Mutating a nanobody against a Bifidobacterium YdhG-like protein

The target, a YdhG-like domain-containing protein from Bifidobacterium: MGGEPWGSGEDDAAGWRFAVSDTVRLREQCGRAKPERIPIGLEQHMAKFANVEEYLDSIADGRHRAEFKELLDWVHATWPQLVCEVKWNQPMFMDHGTFIIGFTALTNHVTVGSEPRAFEHAMPLIEQQHLKRGKKTFQIPYGRSDAWKVLEQIIEFTIADKRDVQTFWDQRRPEC

The starting binder, a nanobody (VHH): EVQLVESGGGLVQAGGSLRLSCVASGITISNRIMAWYRQPPGNERDWVATIKDDKTYYADSVKGRFTVSRDNAKNTLYLQMNSLEPEDTATYYCWDKKSKIWGQGTLVTVSS

Co-folded model of the target and the binder:
Amino acid sequence: MGGEPWGSGEDDAAGWRFAVSDTVRLREQCGRAKPERIPIGLEQHMAKFANVEEYLDSIADGRHRAEFKELLDWVHATWPQLVCEVKWNQPMFMDHGTFIIGFTALTNHVTVGSEPRAFEHAMPLIEQQHLKRGKKTFQIPYGRSDAWKVLEQIIEFTIADKRDVQTFWDQRRPEC
Amino acid sequence: EVQLVESGGGLVQAGGSLRLSCVASGITISNRIMAWYRQPPGNERDWVATIKDDKTYYADSVKGRFTVSRDNAKNTLYLQMNSLEPEDTATYYCWDKKSKIWGQGTLVTVSS
Repeated sequence: MGGEPWGSGEDDAAGWRFAVSDTVRLREQCGRAKPERIPIGLEQHMAKFANVEEYLDSIADGRHRAEFKELLDWVHATWPQLVCEVKWNQPMFMDHGTFIIGFTALTNHVTVGSEPRAFEHAMPLIEQQHLKRGKKTFQIPYGRSDAWKVLEQIIEFTIADKRDVQTFWDQRRPEC
Repeated sequence: EVQLVESGGGLVQAGGSLRLSCVASGITISNRIMAWYRQPPGNERDWVATIKDDKTYYADSVKGRFTVSRDNAKNTLYLQMNSLEPEDTATYYCWDKKSKIWGQGTLVTVSS
């Protein structure tokens, strides 16, 4: 039984899958009697970036780097209470220490990561906007800033839905 | 009902300046997150600037050239645009985050 909230190795960037996988494997930290060794992926993908600026500098295409920066700036400007940090080698936004939304810049698109409740909530708009999606992620091609309305829906839903969640990931029951 | 009405657009030569206005009714703008967006011909709507209280945020493409401000007594949001470039040609829209209402837009054309 996967405790993985949204990781689908088949559909998404390695960075996003890696972050989700590491988080899910660390859920065993509460009951695991095993040696607390880090999964191989974690050891091989230790923090590459000290901050968001270093992450941005790693984006080779200058126009894509500029659009990705604008996306992050737009999120911060629109929801100023959110804190953006690089976690698991990708920018993630948090509210009061809980995960809200994450982004990975890839060659031709930005991959958006959200938790299952937010992803389900936004699914109709994701489909209406004709965005490619995996099981728990979706993609916004560069040049499609009109699709940032989907991000607005996810962010506002998640802020409200997780206002009382004290853990980084949502560990509440997935149904009901 | 919330209504936002932009004005001040027009034709200007590269290097010139314009000041856009967005008059709000049905809301009081003083404690709201409000923004300017623009839609270049044939392209999608892009974020330009946001204001909350006394803090302002800008897209990198306009930083240092554009200034967003508001006059609470006139319930009006402004965008001062300096050193205009042909790439700034767009229809400019005012937006209120809480109501999610857009204005009708005002066209800015920057000629070379």

The site of interest on the target comprises helical residues between Lys69 and Thr78, the loop residues Trp79 and Pro80, and the helical residues Ser145, Asp146, Glu152 and Glu156. Numbering runs sequentially along each chain, with no antibody scheme applied. Every structure and outcome described here is a computed prediction, not a measurement. The starting nanobody, which cannot be placed on the target with confidence, is the first lead. Each design is made from the current lead and compared with it.

Design 1. What does Ala59→Tyr do in the binder's CDR2 loop? Result: It ranks worse. A large aromatic ring replaces a methyl group, but the nanobody has no reliable placement with either, so contacts cannot explain the difference. The starting sequence remains the current lead.

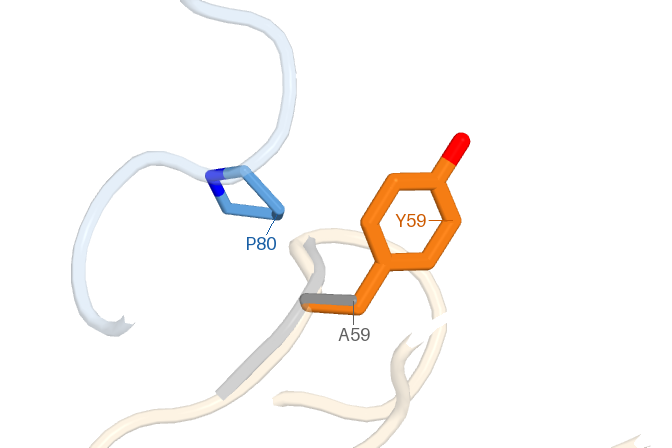
Ala59→Tyr near target Pro80, with the old binder overlaid on the new pose; in the close-ups the old side chain is gray, the new one orange and target residues blue. Dashes in these pictures mark polar contacts in a single prediction; only those that persist from model to model count as bonds in the text.

Design 2. How does Tyr57→Phe, also in CDR2, compare? Result: It is predicted to be deleterious. The mutation keeps the ring and removes only the hydroxyl. With the binding geometry uncertain before and after, the drop cannot be traced to a lost hydrogen bond, and the mutation is set aside.

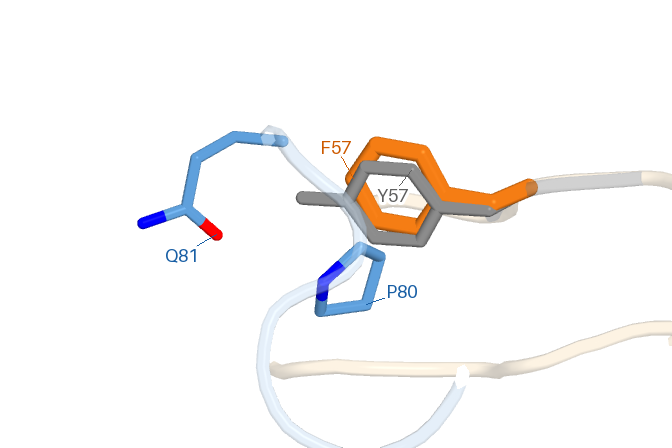
Tyr57→Phe near target Pro80 and Gln81, with the old binder overlaid on the new pose.

Design 3. What follows from Tyr57→Asn at the same position? Result: This mutation is expected to hurt. Asparagine stays polar but gives up the ring. Again no dependable pose emerges to supply a reason, and the current lead keeps its tyrosine.

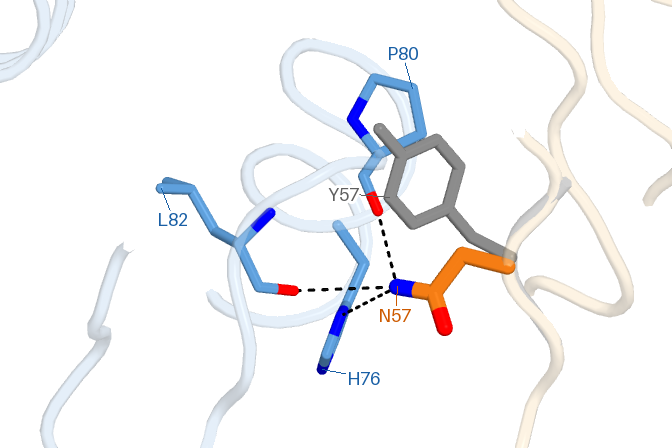
Tyr57→Asn near target His76, Pro80 and Leu82, with the old binder overlaid on the new pose.

Design 4. What is the effect of Ala59→Pro in CDR2? Result: It is predicted to stabilize the complex greatly. The nanobody now takes up a well-defined position, with Pro59 resting against target Glu70. Proline restricts the backbone and offers a compact nonpolar ring, so it may both hold this stretch in a useful shape and fit against the glutamate's carbon atoms. This design becomes the current lead.

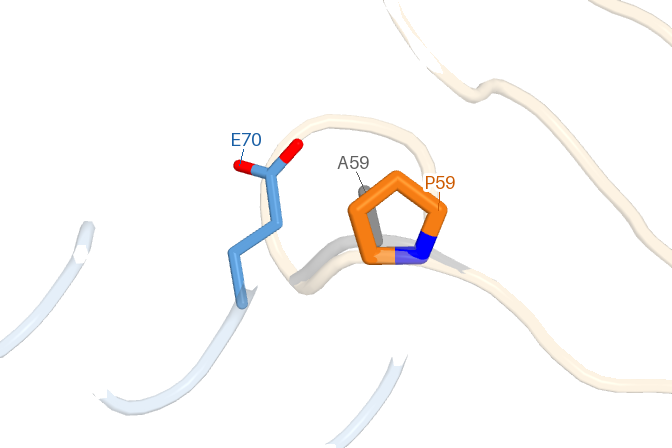
Ala59→Pro beside target Glu70.

Design 5. How does Pro59→Glu fare in CDR2? Result: It ranks far worse. The proline's contact with target Glu70 gives way to an uncertain placement of the whole binder. Glutamate frees the backbone and would bring a negative charge toward another acid, and either could contribute. Pro59 stays.

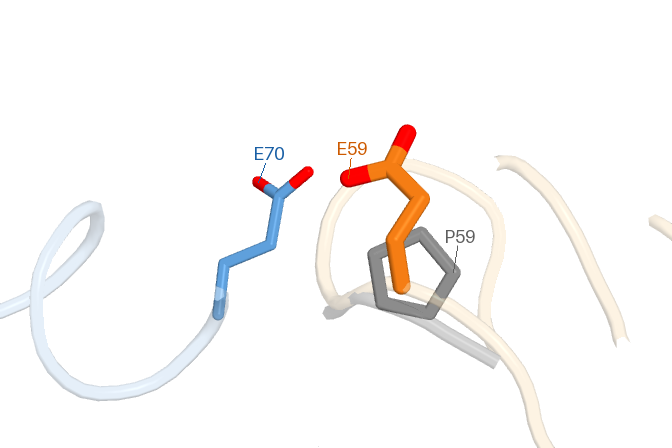
Pro59→Glu beside target Glu70, with the variant overlaid on the earlier pose.

Design 6. What happens with Tyr57→Arg in CDR2? Result: It is predicted to destabilize the complex severely. In the current lead, Tyr57 lies against target His76 and Ala77, whereas the arginine variant has no convincing pose. A flexible, charged chain is probably a poor substitute for a flat ring on this largely uncharged patch. The mutation is dropped.

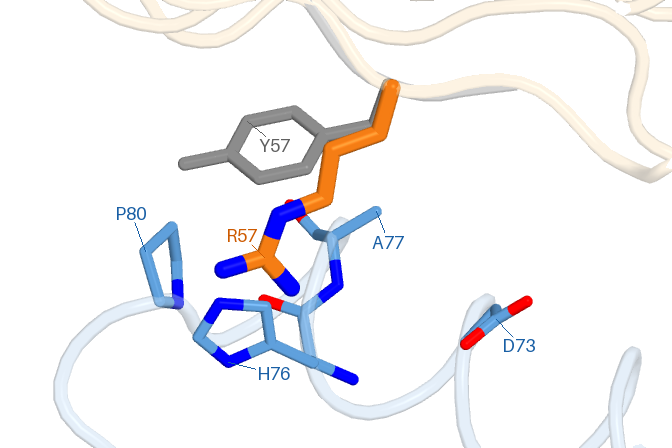
Tyr57→Arg near target Asp73, His76, Ala77 and Pro80, with the variant overlaid on the earlier pose.

Design 7. What does Ile33→Val do in CDR1? Result: It is expected to hurt a great deal. Ile33 sits against target Pro80, but valine, one carbon smaller, only grazes target Thr78. The binder shifts, and its Asp46 loses a hydrogen bond to target Ser145. Valine may be too short to keep hold of Pro80. The current lead is unchanged.

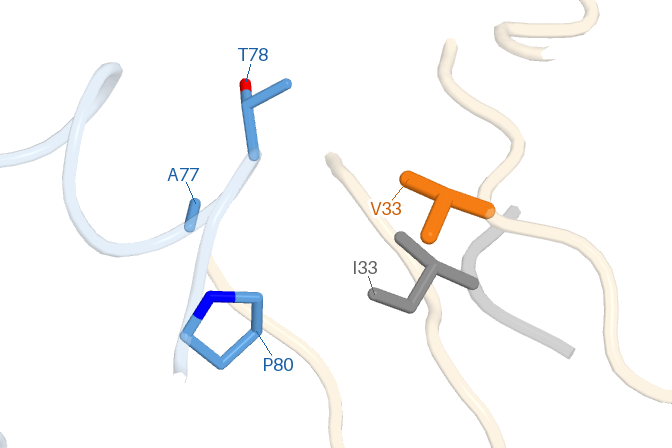
Ile33→Val near target Ala77, Thr78 and Pro80.

Design 8. How does Thr50→Asp in CDR2 compare? Result: The prediction is strongly deleterious. Thr50 nestles against target Ala77, and with aspartate the pose becomes unreliable. An alanine's methyl group offers nothing to compensate a charge taken out of water, which may account for the loss. Thr50 is retained.

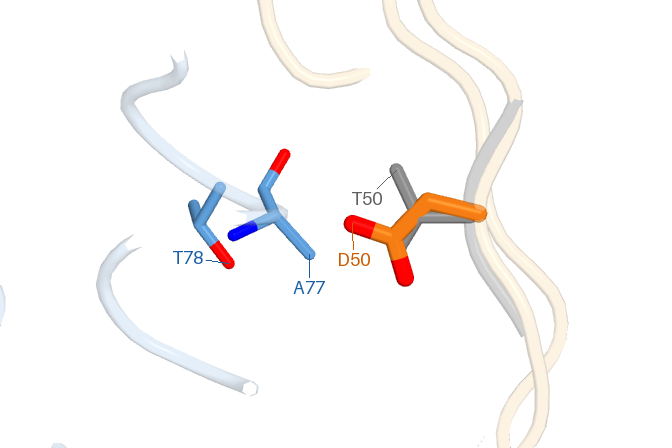
Thr50→Asp near target Ala77 and Thr78, with the variant overlaid on the earlier pose.

Design 9. What comes of Thr50→Gly at the same position? Result: This design ranks much worse. Glycine removes the side chain that meets target Ala77, and the binder can no longer be placed confidently. Since no charge is introduced, the result suggests that threonine's own bulk or backbone preference matters. The mutation is not kept.

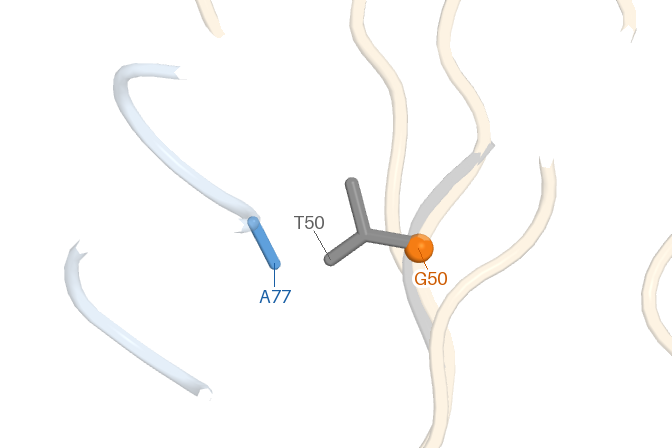
Thr50→Gly beside target Ala77, with the variant overlaid on the earlier pose.

Design 10. What is the effect of Lys97→Trp in CDR3? Result: A large destabilization of the complex is predicted. Lys97 donates a hydrogen bond to the backbone of target Thr78 and lies along Thr78 and Trp79. Tryptophan leaves the pose in doubt, plausibly because its rigid ring cannot deliver a donor to the same spot as lysine's slender chain. The current lead stands.

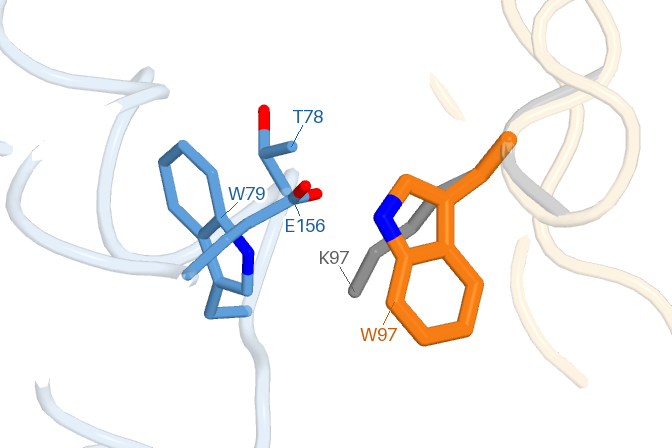
Lys97→Trp near target Thr78, Trp79 and Glu156, with the variant overlaid on the earlier pose.

Design 11. How does Lys100→Arg fare in CDR3? Result: It is predicted to be highly deleterious. Lys100 forms salt bridges with target Glu152 and Glu156. Arginine keeps the positive charge, yet yields no trustworthy pose. Its broader, flat tip may suit the two acids less well than lysine's compact amino group, though the contacts do not establish this. Lys100 stays.

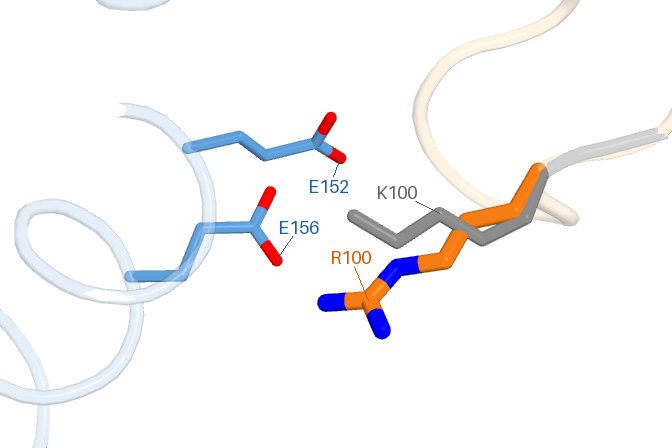
Lys100→Arg beside target Glu152 and Glu156, with the variant overlaid on the earlier pose.

Design 12. What happens with Thr50→Met in CDR2? Result: It is expected to hurt badly. Threonine's contact with target Ala77 again gives way to an undefined binding geometry, this time with a longer, nonpolar side chain. Taken with aspartate and glycine, this suggests that the position needs something close to threonine's small, branched shape. The mutation is discarded.

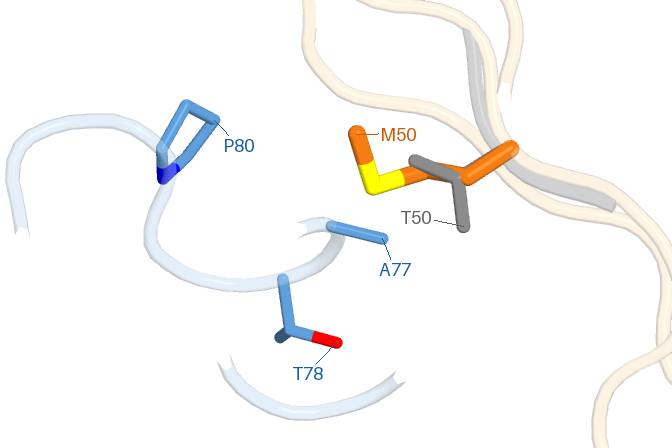
Thr50→Met near target Ala77, Thr78 and Pro80, with the variant overlaid on the earlier pose.

Design 13. What does Trp95→Asn do in CDR3? Result: It ranks far below the current lead. Trp95 only brushes target Thr78 and Glu152, while Asn95 makes no consistent contact and the binder adopts another pose. Such light contacts hardly explain so large a loss; the ring may also support the binder's own surface or CDR3 conformation. Tryptophan is kept.

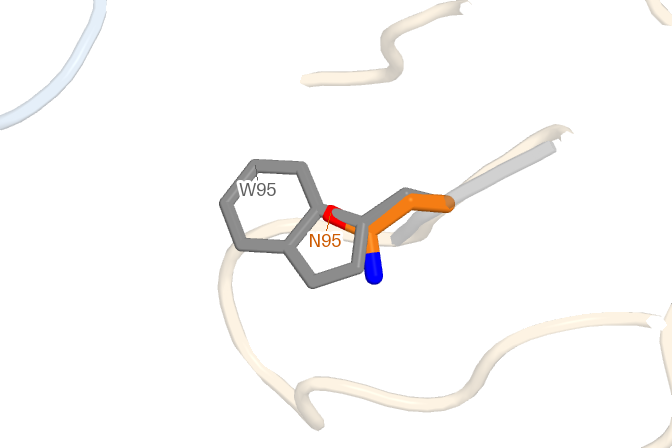
Trp95→Asn with the old binder overlaid on the new pose, where no target residue is near enough to draw.

Design 14. What follows from Pro59→Gly in CDR2? Result: It is predicted to destabilize the complex sharply. The ring that meets target Glu70 is gone, and so is the well-defined pose. Alanine, tyrosine, glutamate and glycine all leave the placement uncertain, which points to proline's shape or rigidity more than to size or charge alone. Pro59 remains.

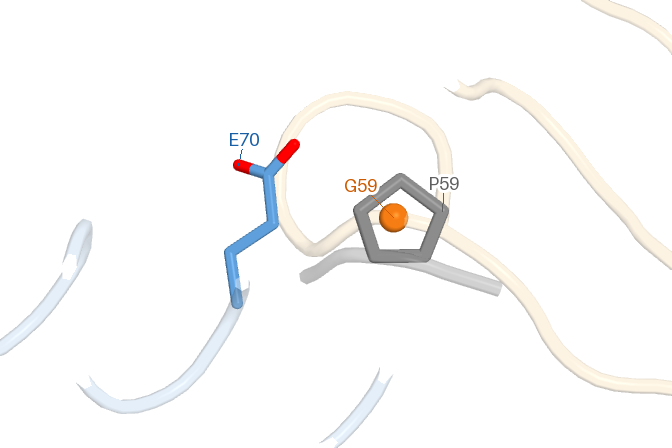
Pro59→Gly beside target Glu70, with the variant overlaid on the earlier pose.

Design 15. How does Lys97→Met in CDR3 compare? Result: It ranks much worse. Methionine is long and flexible like lysine but cannot donate the hydrogen bond to the backbone of target Thr78. The binder moves to a different pose, with Met97 against target Glu120 and His121 instead of Thr78 and Trp79. Both replacements at this position suggest that lysine's charged tip helps anchor the loop. The current lead is unchanged.

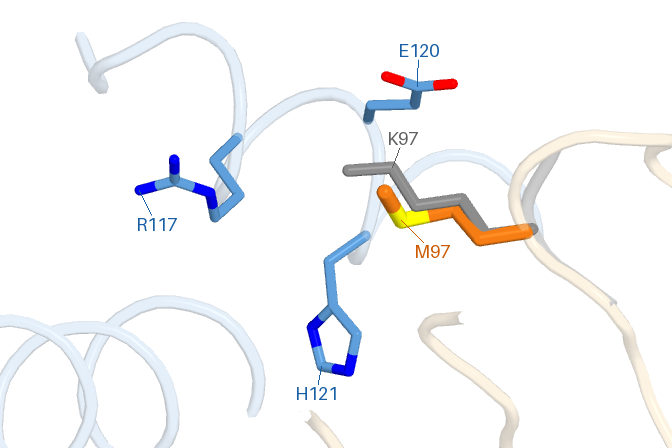
Lys97→Met near target Arg117, Glu120 and His121, with the old binder overlaid on the new pose.

Design 16. What is the effect of Ile33→Leu in CDR1? Result: It is predicted to be highly beneficial. Isoleucine meets only target Pro80, whereas leucine fits against both Thr78 and Pro80. The two are the same size, but leucine branches farther from the backbone, which probably lets it span both residues. The hydrogen bond from binder Asp46 to target Ser145 disappears here as it does with valine, so that bond appears dispensable. This design becomes the current lead.

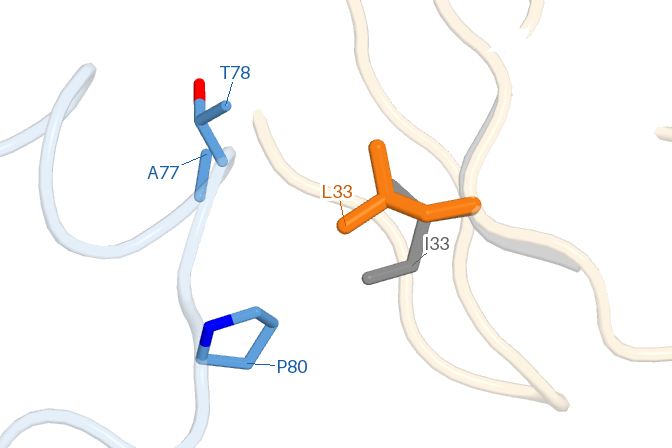
Ile33→Leu near target Ala77, Thr78 and Pro80.

Design 17. What comes of Tyr57→Gly in CDR2? Result: It is expected to hurt. In the current lead, Tyr57 covers target His76, Ala77 and Pro80, while glycine keeps only a faint touch on Ala77. The lost packing surface is the likely cost. Tyr57 is retained.

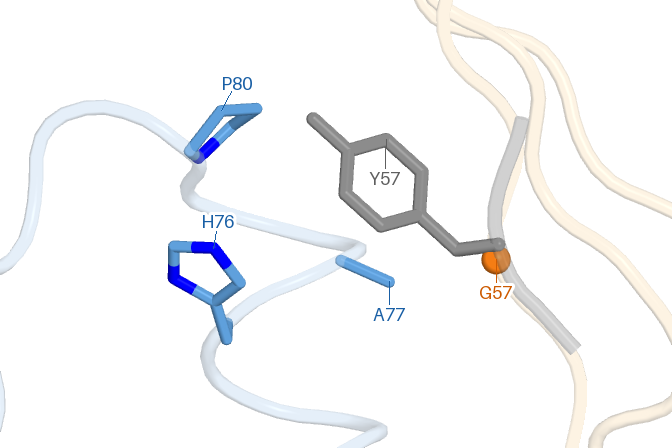
Tyr57→Gly near target His76, Ala77 and Pro80.

The best design overall is design 16, which carries Ile33→Leu + Ala59→Pro. It ranks far better than the starting nanobody, and its interface is predicted with confidence.

Its sequence: EVQLVESGGGLVQAGGSLRLSCVASGITISNRLMAWYRQPPGNERDWVATIKDDKTYYPDSVKGRFTVSRDNAKNTLYLQMNSLEPEDTATYYCWDKKSKIWGQGTLVTVSS

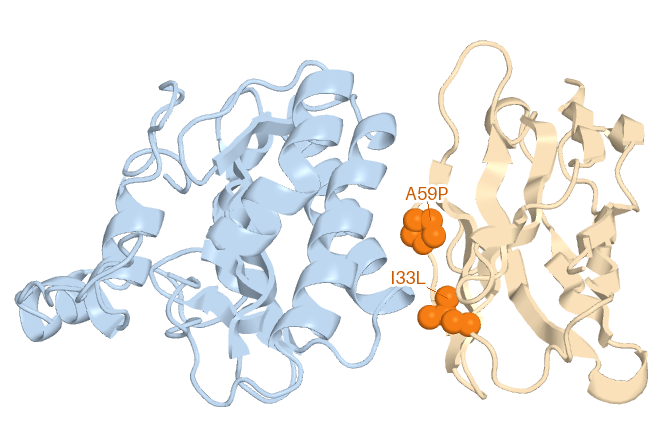
The whole final complex, with the target pale blue, the binder pale orange and the side chains that differ from the start as orange spheres.

What does this target want from a binder? The predictions favor close, mostly nonpolar packing around target His76 to Pro80. Binder position 33 does best with leucine spanning Thr78 and Pro80, position 50 with a compact threonine against Ala77, and position 57 with tyrosine across His76, Ala77 and Pro80. Trp95 is favored too, and in the final design it rests against target Thr78. At position 59, proline beside target Glu70 is the only residue tried that gives a well-defined pose.

The predictions also favor two lysines in CDR3: Lys97 to donate a hydrogen bond to the backbone of target Thr78, and Lys100 to pair with target Glu152 and Glu156.

The binder's framework adds modelled contacts that no mutation tests. Its Tyr37 hydrogen-bonds to target Trp74, its Trp47 lies against target Asp73, Trp74 and Ala77, and its Asp60 forms a salt bridge with target Lys69. Like charges remain close in three places, at unknown cost: binder Glu44 by target Asp146, binder Asp60 by target Asp73, and binder Lys63 by target Lys69.

The predictions argue against smaller side chains at binder positions 33, 50, 57 and 95, new charges at 50, 57 or 59, a longer chain at 50, and a nonpolar residue at 97. They also discourage treating similar residues as interchangeable, since arginine for Lys100 and valine for Ile33 are both predicted to be very costly, while leucine for Ile33 brings a large predicted gain.